Student: The target is a DUF2203 domain-containing protein from an Acidobacteriota bacterium: MADSAAADKKRFTYDEAVRLLPEVRRITDAAYRAVDSASAEASTTEQAQAQVEALVTRWAQDVMALGLEVKGLWLVDFDSGSGYYCWQYPEEGLQFFHTYEEGFRGRTRIH

The starting binder is an antibody Fv: VH: EVQLQQSGPELVKPGASVKISCKASGYLQYFPVTNWMKQSPEKSLEWIGEINVRRGITTDNQKFKAKATLTVDKSSSTAYMQLKSLTSEDSAVYYCARDLGVYWGQGTSVTVSS VL: DIVLTQSPASLAVSLGQRATISCRASESVDDDGQSYLQWYQQKPGQPPKVLIYAADKLASGVPARFSGSGSGTDFSLNIHPVEEDDIAMYFCQQLFYGTVTFGGGTKLEIK

Backbone model:
Amino acid sequence: MADSAAADKKRFTYDEAVRLLPEVRRITDAAYRAVDSASAEASTTEQAQAQVEALVTRWAQDVMALGLEVKGLWLVDFDSGSGYYCWQYPEEGLQFFHTYEEGFRGRTRIH
Amino acid sequence: EVQLQQSGPELVKPGASVKISCKASGYLQYFPVTNWMKQSPEKSLEWIGEINVRRGITTDNQKFKAKATLTVDKSSSTAYMQLKSLTSEDSAVYYCARDLGVYWGQGTSVTVSS
Amino acid sequence: DIVLTQSPASLAVSLGQRATISCRASESVDDDGQSYLQWYQQKPGQPPKVLIYAADKLASGVPARFSGSGSGTDFSLNIHPVEEDDIAMYFCQQLFYGTVTFGGGTKLEIK
Repeated sequence: MADSAAADKKRFTYDEAVRLLPEVRRITDAAYRAVDSASAEASTTEQAQAQVEALVTRWAQDVMALGLEVKGLWLVDFDSGSGYYCWQYPEEGLQFFHTYEEGFRGRTRIH
Repeated sequence: EVQLQQSGPELVKPGASVKISCKASGYLQYFPVTNWMKQSPEKSLEWIGEINVRRGITTDNQKFKAKATLTVDKSSSTAYMQLKSLTSEDSAVYYCARDLGVYWGQGTSVTVSS
Repeated sequence: DIVLTQSPASLAVSLGQRATISCRASESVDDDGQSYLQWYQQKPGQPPKVLIYAADKLASGVPARFSGSGSGTDFSLNIHPVEEDDIAMYFCQQLFYGTVTFGGGTKLEIK
């Protein structure tokens, strides 16, 4: 049976993305602060790197579990079906869009 | 381990083609956008383009559109760049990068000599 | 394309002193108070390493003696105090709209 694993890619209207953004911001803020703390508190460079790698992996998995795409730290894309609503921590809200071809560098403000 | 691993150095004749690979490991597999850069001796870095390895969609620098072709193997999270019709001006170190330049591959030296 | 002009091309600084590297863009790389400019360090035989993103934000694991400032078209990288480990090439990069471009580089030496 073809199941939802390959078809689980969520597509978002703008309103759906805006409603989900508080949760995305919450998990991203927590990961951001945890990475900052791990870097400051580690006793060795290797210890710091291992902790950061684990925290980033968890963040990426959590974001993807919401049906979103990770572009980089701390960049999250909401697939609209024609492009992405994009958010970079700690931007105030969901204010930018780019087409699949333009990428982050071609993003424009949503009005 | 978290890294971008590029294929080894290439020594080739003018007119040949080469295909450079860039494989992501660790959490970089979640960051699908792979950028490619050229660095000639004594020159600044030049951006060749990017490819989303999950979707196969590219954005090319027009300067390199006739020279470089970006492709992907989605199952292995491996990006490829093919350089064609090589001349001595293409001799450079070529880099892949993900996470908007936070992680770089080790570089692939391409030397074109007659 | 947005041209990035770095100065000086080469800089010799005494240990413990301040090094300042300038990057000027041919067009603004700002949107909504956010500057899309990065700074890299590159040592011989190694790939570039990001130091600063968003013009003034320190990348993870980078020592606080590195700092960035500026907005619009004029940006600076500061290194204070300069250490022997800082002997390298330094590049600015813009990630604004359309294409990615890099500055020509600045070589830092210890005198």

Where do they meet?

Tutor: These binders have been neither made nor tested, so all structures and outcomes are predictions. H: and L: mark the antibody's heavy and light chains, each numbered sequentially; target residues have no prefix.

In CDR-H1, H:Tyr27 and H:Tyr30 lie along a target helix, while H:Phe31 sits against Trp59, Val70, Gly72 and Leu73. CDR-H2 forms salt bridges with Glu69, Asp79 and Arg105, and the light chain meets the loop running from Phe104 to Arg109.

Student: Is binding lower or higher after H:Arg55Tyr, H:Ile57Leu and L:Tyr36Gln?

Tutor: Lower, by prediction, so the start remains the working design. In CDR-H2, H:Arg55 pairs with Glu69 and Asp79, and H:Ile57 rests against Tyr100 and Glu101. In CDR-L1, L:Tyr36 contacts Phe104 and hydrogen-bonds to Arg107. The variant cannot be placed reliably, so its contacts are unknown.

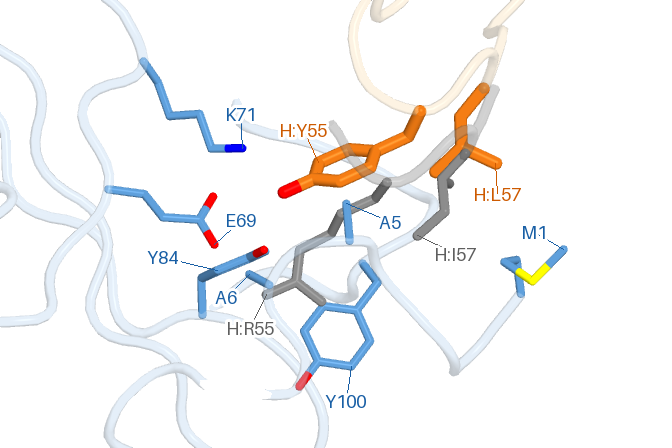
H:Arg55Tyr and H:Ile57Leu with Glu69, Tyr84 and Tyr100, showing old side chains in gray, new ones in orange and target residues in blue. Each close-up shows one of several predicted models, with close polar atoms joined by dashes; some don't hold up in repeat predictions, and the text doesn't count them.

Student: Tell me what H:Thr59Leu with L:Tyr97Trp does to affinity.

Tutor: It leaves predicted affinity about unchanged, and neither swap is kept. Leucine in CDR-H2 gives up threonine's hydrogen bond to the Glu101 backbone, while the larger CDR-L3 ring keeps Gly106 and reaches Thr108. Loss and gain may cancel.

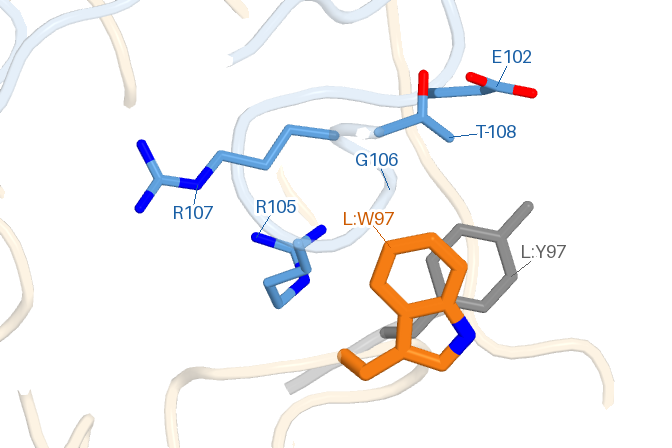
L:Tyr97Trp with Arg105, Gly106 and Thr108.

Student: Do L:Asp31Gln, L:Tyr53Lys and L:Leu95Lys leave binding intact?

Tutor: No, they impair predicted binding and are dropped. The original residues make little or no contact, and the variant has no trustworthy placement. L:Leu95 in CDR-L3 grazes Arg105, so lysine there might be repelled, but that is conjecture.

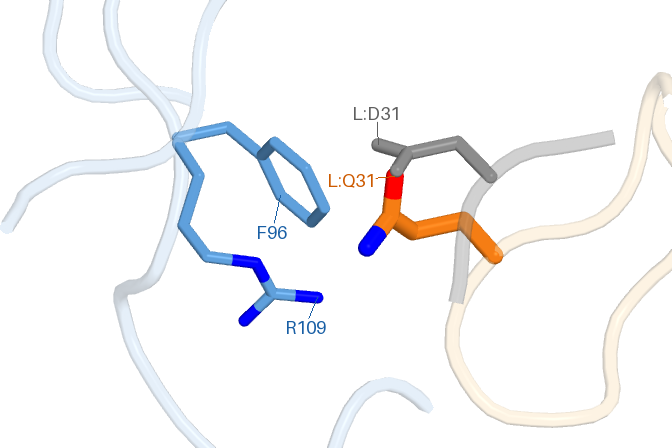
L:Asp31Gln with Phe96 and Arg109.

Student: Would H:Arg55Glu with L:Leu95Glu help or hurt the interaction?

Tutor: Help, the prediction says, and this becomes the working design. L:Glu95 turns leucine's glancing contact into a salt bridge with Arg105, which also gains a hydrogen bond from H:Asn35. H:Glu55 keeps a hydrogen bond to Tyr84, but loses arginine's salt bridges and puts negative charge near Glu69. The gains at Arg105 plausibly outweigh that cost, though the swaps are not separated.

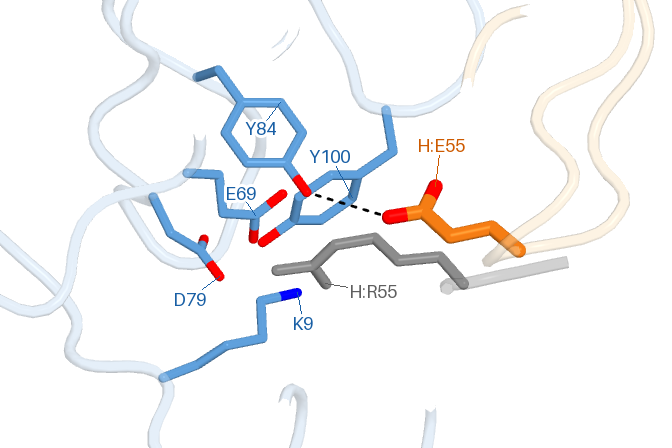
H:Arg55Glu with Glu69, Asp79 and Tyr84.

Student: Does the H:Phe31Pro variant bind more tightly than the working design?

Tutor: No, it is predicted to bind far less tightly, so phenylalanine stays. Its ring covers Trp59 and the stretch from Val70 to Leu73. No dependable arrangement emerges for the variant, but proline probably covers too little of this largely nonpolar patch and may distort CDR-H1.

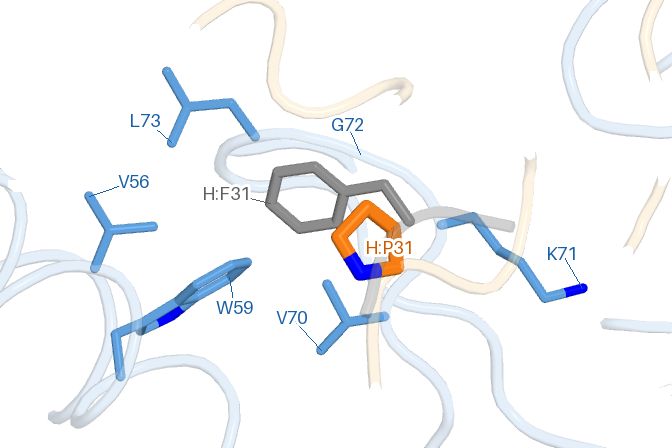
H:Phe31Pro with Trp59, Val70 and Leu73.

Student: Is binding lower or higher after L:Tyr97His?

Tutor: Higher, as modelled, and the swap is kept. Tyrosine here only brushes Arg105 and Arg107, and histidine only Arg105. Nearby L:Glu95 now nestles against Arg105, so the smaller ring may let CDR-L3 settle closer. Histidine's own contacts explain little.

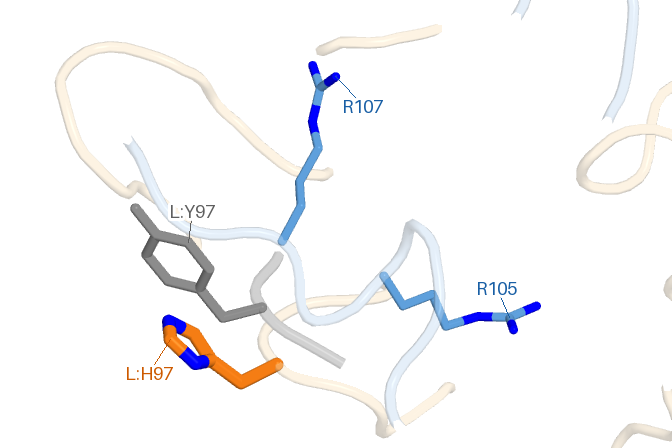
L:Tyr97His with Arg105 and Arg107.

Student: Tell me what L:Asp31Leu does to affinity.

Tutor: It leaves computed affinity essentially the same, so aspartate stays. This CDR-L1 position goes from no lasting contact to skimming Arg107, apparently offering leucine little surface to bury.

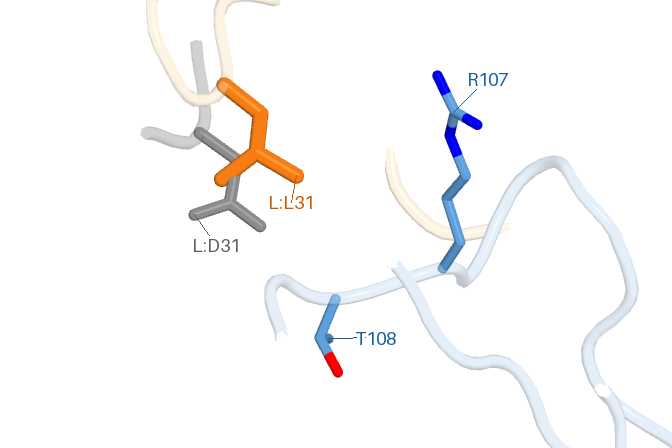
L:Asp31Leu with Arg107 and Thr108.

Student: Do H:Gly101Ile, L:Asp30Thr and L:Gly98Tyr leave binding intact?

Tutor: Yes, they improve predicted binding, and all three carry forward. Where glycine hardly meets the target, L:Tyr98 lies against Glu102 and Gly106 and hydrogen-bonds to Glu102. H:Ile101 in CDR-H3 gains a faint touch on Arg105, and neither L:Asp30 nor L:Thr30 holds a contact. Tyrosine offers the clearest explanation, but its share is unknown.

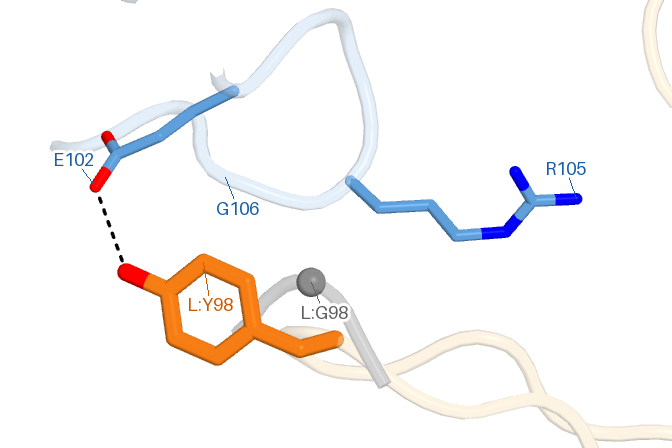
L:Gly98Tyr with Glu102, Arg105 and Gly106.

Student: Would H:Tyr30Ile, L:Tyr53His and L:Leu58Ser help or hurt?

Tutor: They are predicted to hurt badly, and are discarded. Isoleucine keeps Thr57 and Ala60 on the helix but misses Met64, and neighboring H:Phe31 loses Trp59 and Lys71. Framework L:Tyr53's slight contact with Tyr32 disappears, while neither L:Leu58 nor L:Ser58 engages the target. A loosened CDR-H1 may be responsible, despite a new salt bridge from L:Asp31 to Arg109.

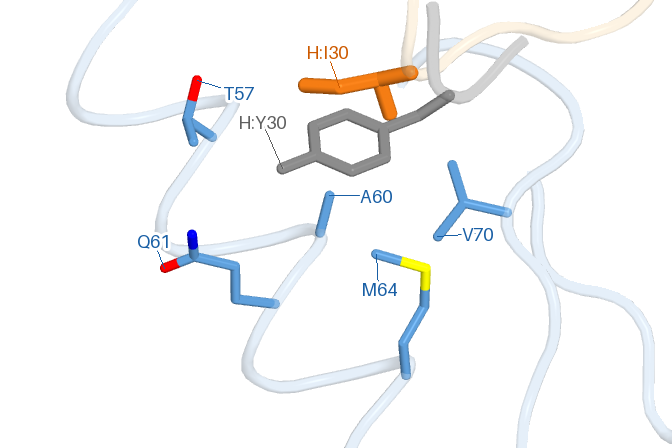
H:Tyr30Ile with Thr57, Ala60 and Met64.

Student: Does a design with H:Phe31Tyr and L:Tyr98Glu bind more tightly than the working one?

Tutor: No, far less tightly by prediction, and neither swap stays. Its position on the target is uncertain, so the reasons are guesses. The added hydroxyl may suit the patch by Trp59 poorly, while glutamate replaces Glu102's hydrogen-bonding partner with a like charge.

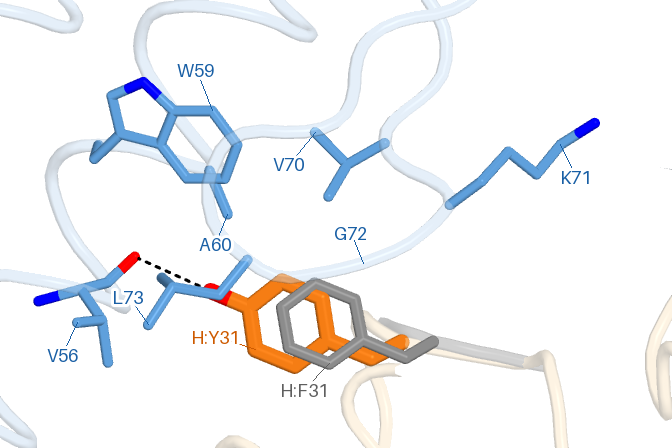
H:Phe31Tyr with Trp59, Val70 and Leu73.

Student: Is binding lower or higher after H:Tyr27Thr with L:Tyr53His?

Tutor: Lower, as computed, so the working design stands. Threonine retains Glu53 and Val56, but histidine again loses Tyr32. Elsewhere, H:Val2 parts from Glu53, H:Phe31 from Trp59 and H:Leu100 from Leu75. Either swap could be shifting how the antibody sits.

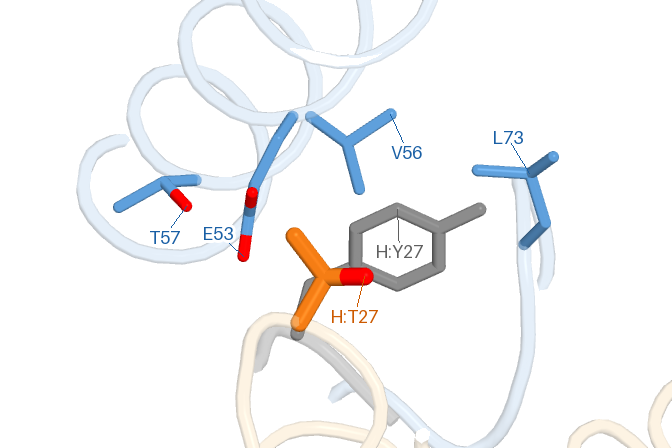
H:Tyr27Thr with Glu53, Val56 and Leu73.

Student: Tell me what H:Val33Asp with H:Val102Gly does to affinity.

Tutor: It raises predicted affinity, and both swaps join the working design. These CDR-H1 and CDR-H3 positions hold no stable target contact just before or after the change. L:Tyr36 gains packing against Arg107, and L:Glu95 against Phe104, suggesting an indirect effect whose cause the contacts do not reveal.

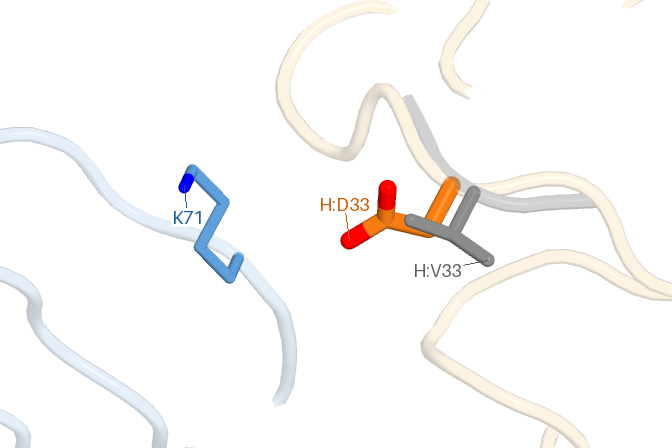
H:Val33Asp with Lys71.

Student: Do H:Asn35Tyr and L:Glu95Ile leave binding intact?

Tutor: No, they weaken modelled binding and are set aside. Isoleucine still lies against Phe104 and Arg105 but cannot form the salt bridge, and H:Tyr35 loses asparagine's hydrogen bond to Arg105. That arginine seems to need polar partners as well as packing.

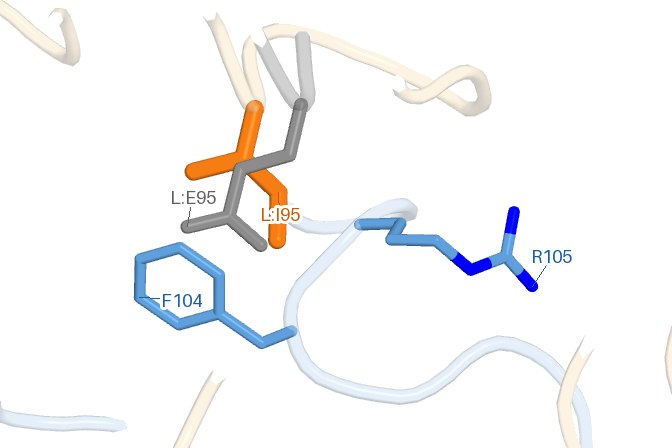
L:Glu95Ile with Phe104 and Arg105.

Student: Would L:Glu95Tyr with L:Val100Leu help or hurt?

Tutor: Hurt, in the prediction, so neither is adopted. Both positions preserve their packing, but the salt bridge to Arg105 goes again. So do the backbone hydrogen bond between L:His97 and Arg105 and the bond from L:Tyr98 to Glu102. Lost charge and added bulk may both unsettle CDR-L3.

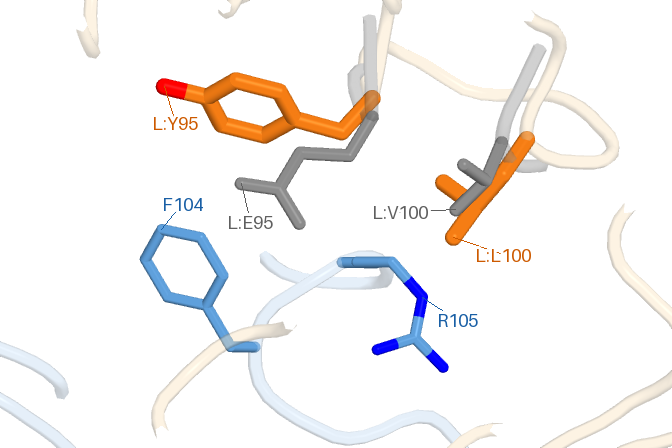
L:Glu95Tyr and L:Val100Leu with Phe104 and Arg105.

Student: Does the H:Asp99Val variant bind more tightly than the working design?

Tutor: No, it is expected to bind less tightly, so aspartate remains. From CDR-H3, H:Asp99 fits against Gly72 and Leu73 and hydrogen-bonds to the Leu73 backbone. Valine's side chain cannot make that bond and keeps neither contact, which probably explains the decline.

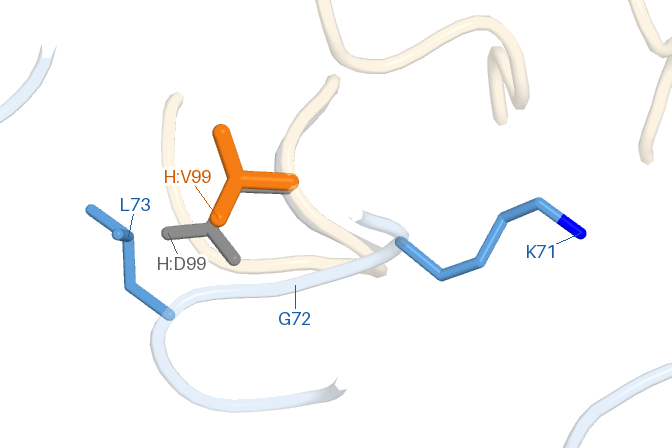
H:Asp99Val with Lys71, Gly72 and Leu73.

Student: Is binding lower or higher after H:Tyr27Val, H:Leu100Tyr and L:Tyr98Phe?

Tutor: Much lower, by prediction, and the working design holds. H:Val27 keeps Val56 but loses Glu53 and Leu73. L:Phe98 packs as tyrosine does, without the hydroxyl that bonds to Glu102. H:Tyr100 adds Lys71 to leucine's contacts with Leu75 and Phe104. The lost contacts may drive the drop, though the bulkier H:Tyr100 could contribute.

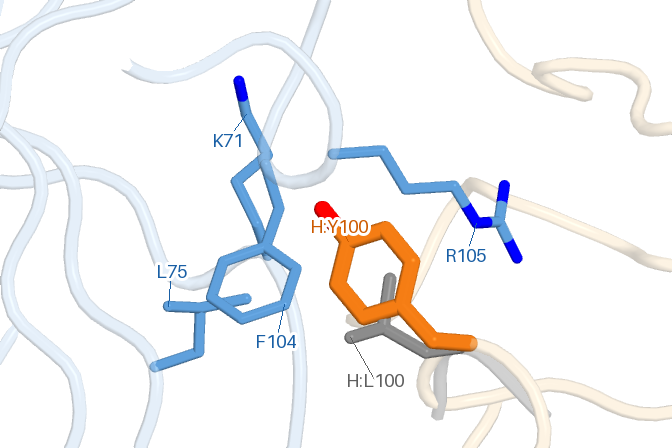
H:Leu100Tyr with Lys71, Leu75 and Phe104.

Student: Which design is best overall?

Tutor: The working design, which is predicted to bind far better than the start. It carries H:Val33Asp, H:Arg55Glu, H:Gly101Ile, H:Val102Gly, L:Asp30Thr, L:Leu95Glu, L:Tyr97His and L:Gly98Tyr: VH: EVQLQQSGPELVKPGASVKISCKASGYLQYFPDTNWMKQSPEKSLEWIGEINVREGITTDNQKFKAKATLTVDKSSSTAYMQLKSLTSEDSAVYYCARDLIGYWGQGTSVTVSS VL: DIVLTQSPASLAVSLGQRATISCRASESVTDDGQSYLQWYQQKPGQPPKVLIYAADKLASGVPARFSGSGSGTDFSLNIHPVEEDDIAMYFCQQEFHYTVTFGGGTKLEIK

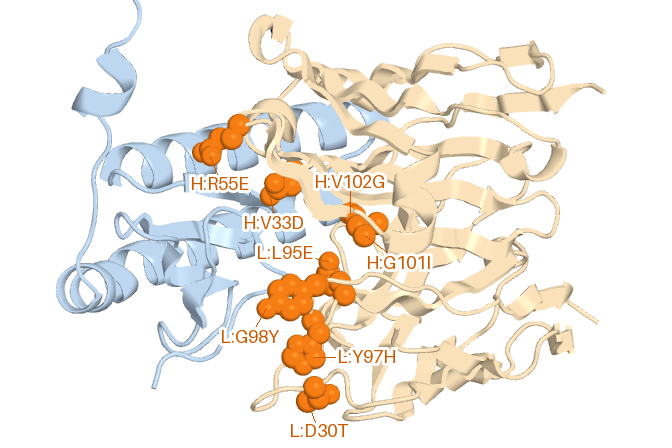
The whole final complex, with the target pale blue, the binder pale orange and side chains that differ from the start as orange spheres.

Student: What does this target want from a binder?

Tutor: The predictions favor aromatic packing on the helix and the patch beside it: H:Phe31 against Trp59 and Val70 through Leu73, with H:Tyr27 and H:Tyr30 alongside. They also favor H:Asp99 as a hydrogen-bond partner for the Leu73 backbone.

At the target's loop, they favor acidic and polar side chains around Arg105, supplied by L:Glu95, H:Asn35 and the unvaried H:Glu50, with the compact L:His97 nearby and L:Tyr98 offering a hydroxyl to Glu102. Only the preferences for H:Phe31, H:Asp99 and L:His97 rest on single swaps; the others are inferred from combined swaps or contacts.

They argue against shrinking the CDR-H1 aromatics, trading polar partners for mere bulk, or placing like charges beside Arg105 or Glu102. Salt bridges are not equally valuable here: those from H:Arg55 appear dispensable, while both designs that give up the one from L:Glu95 are predicted to bind less well.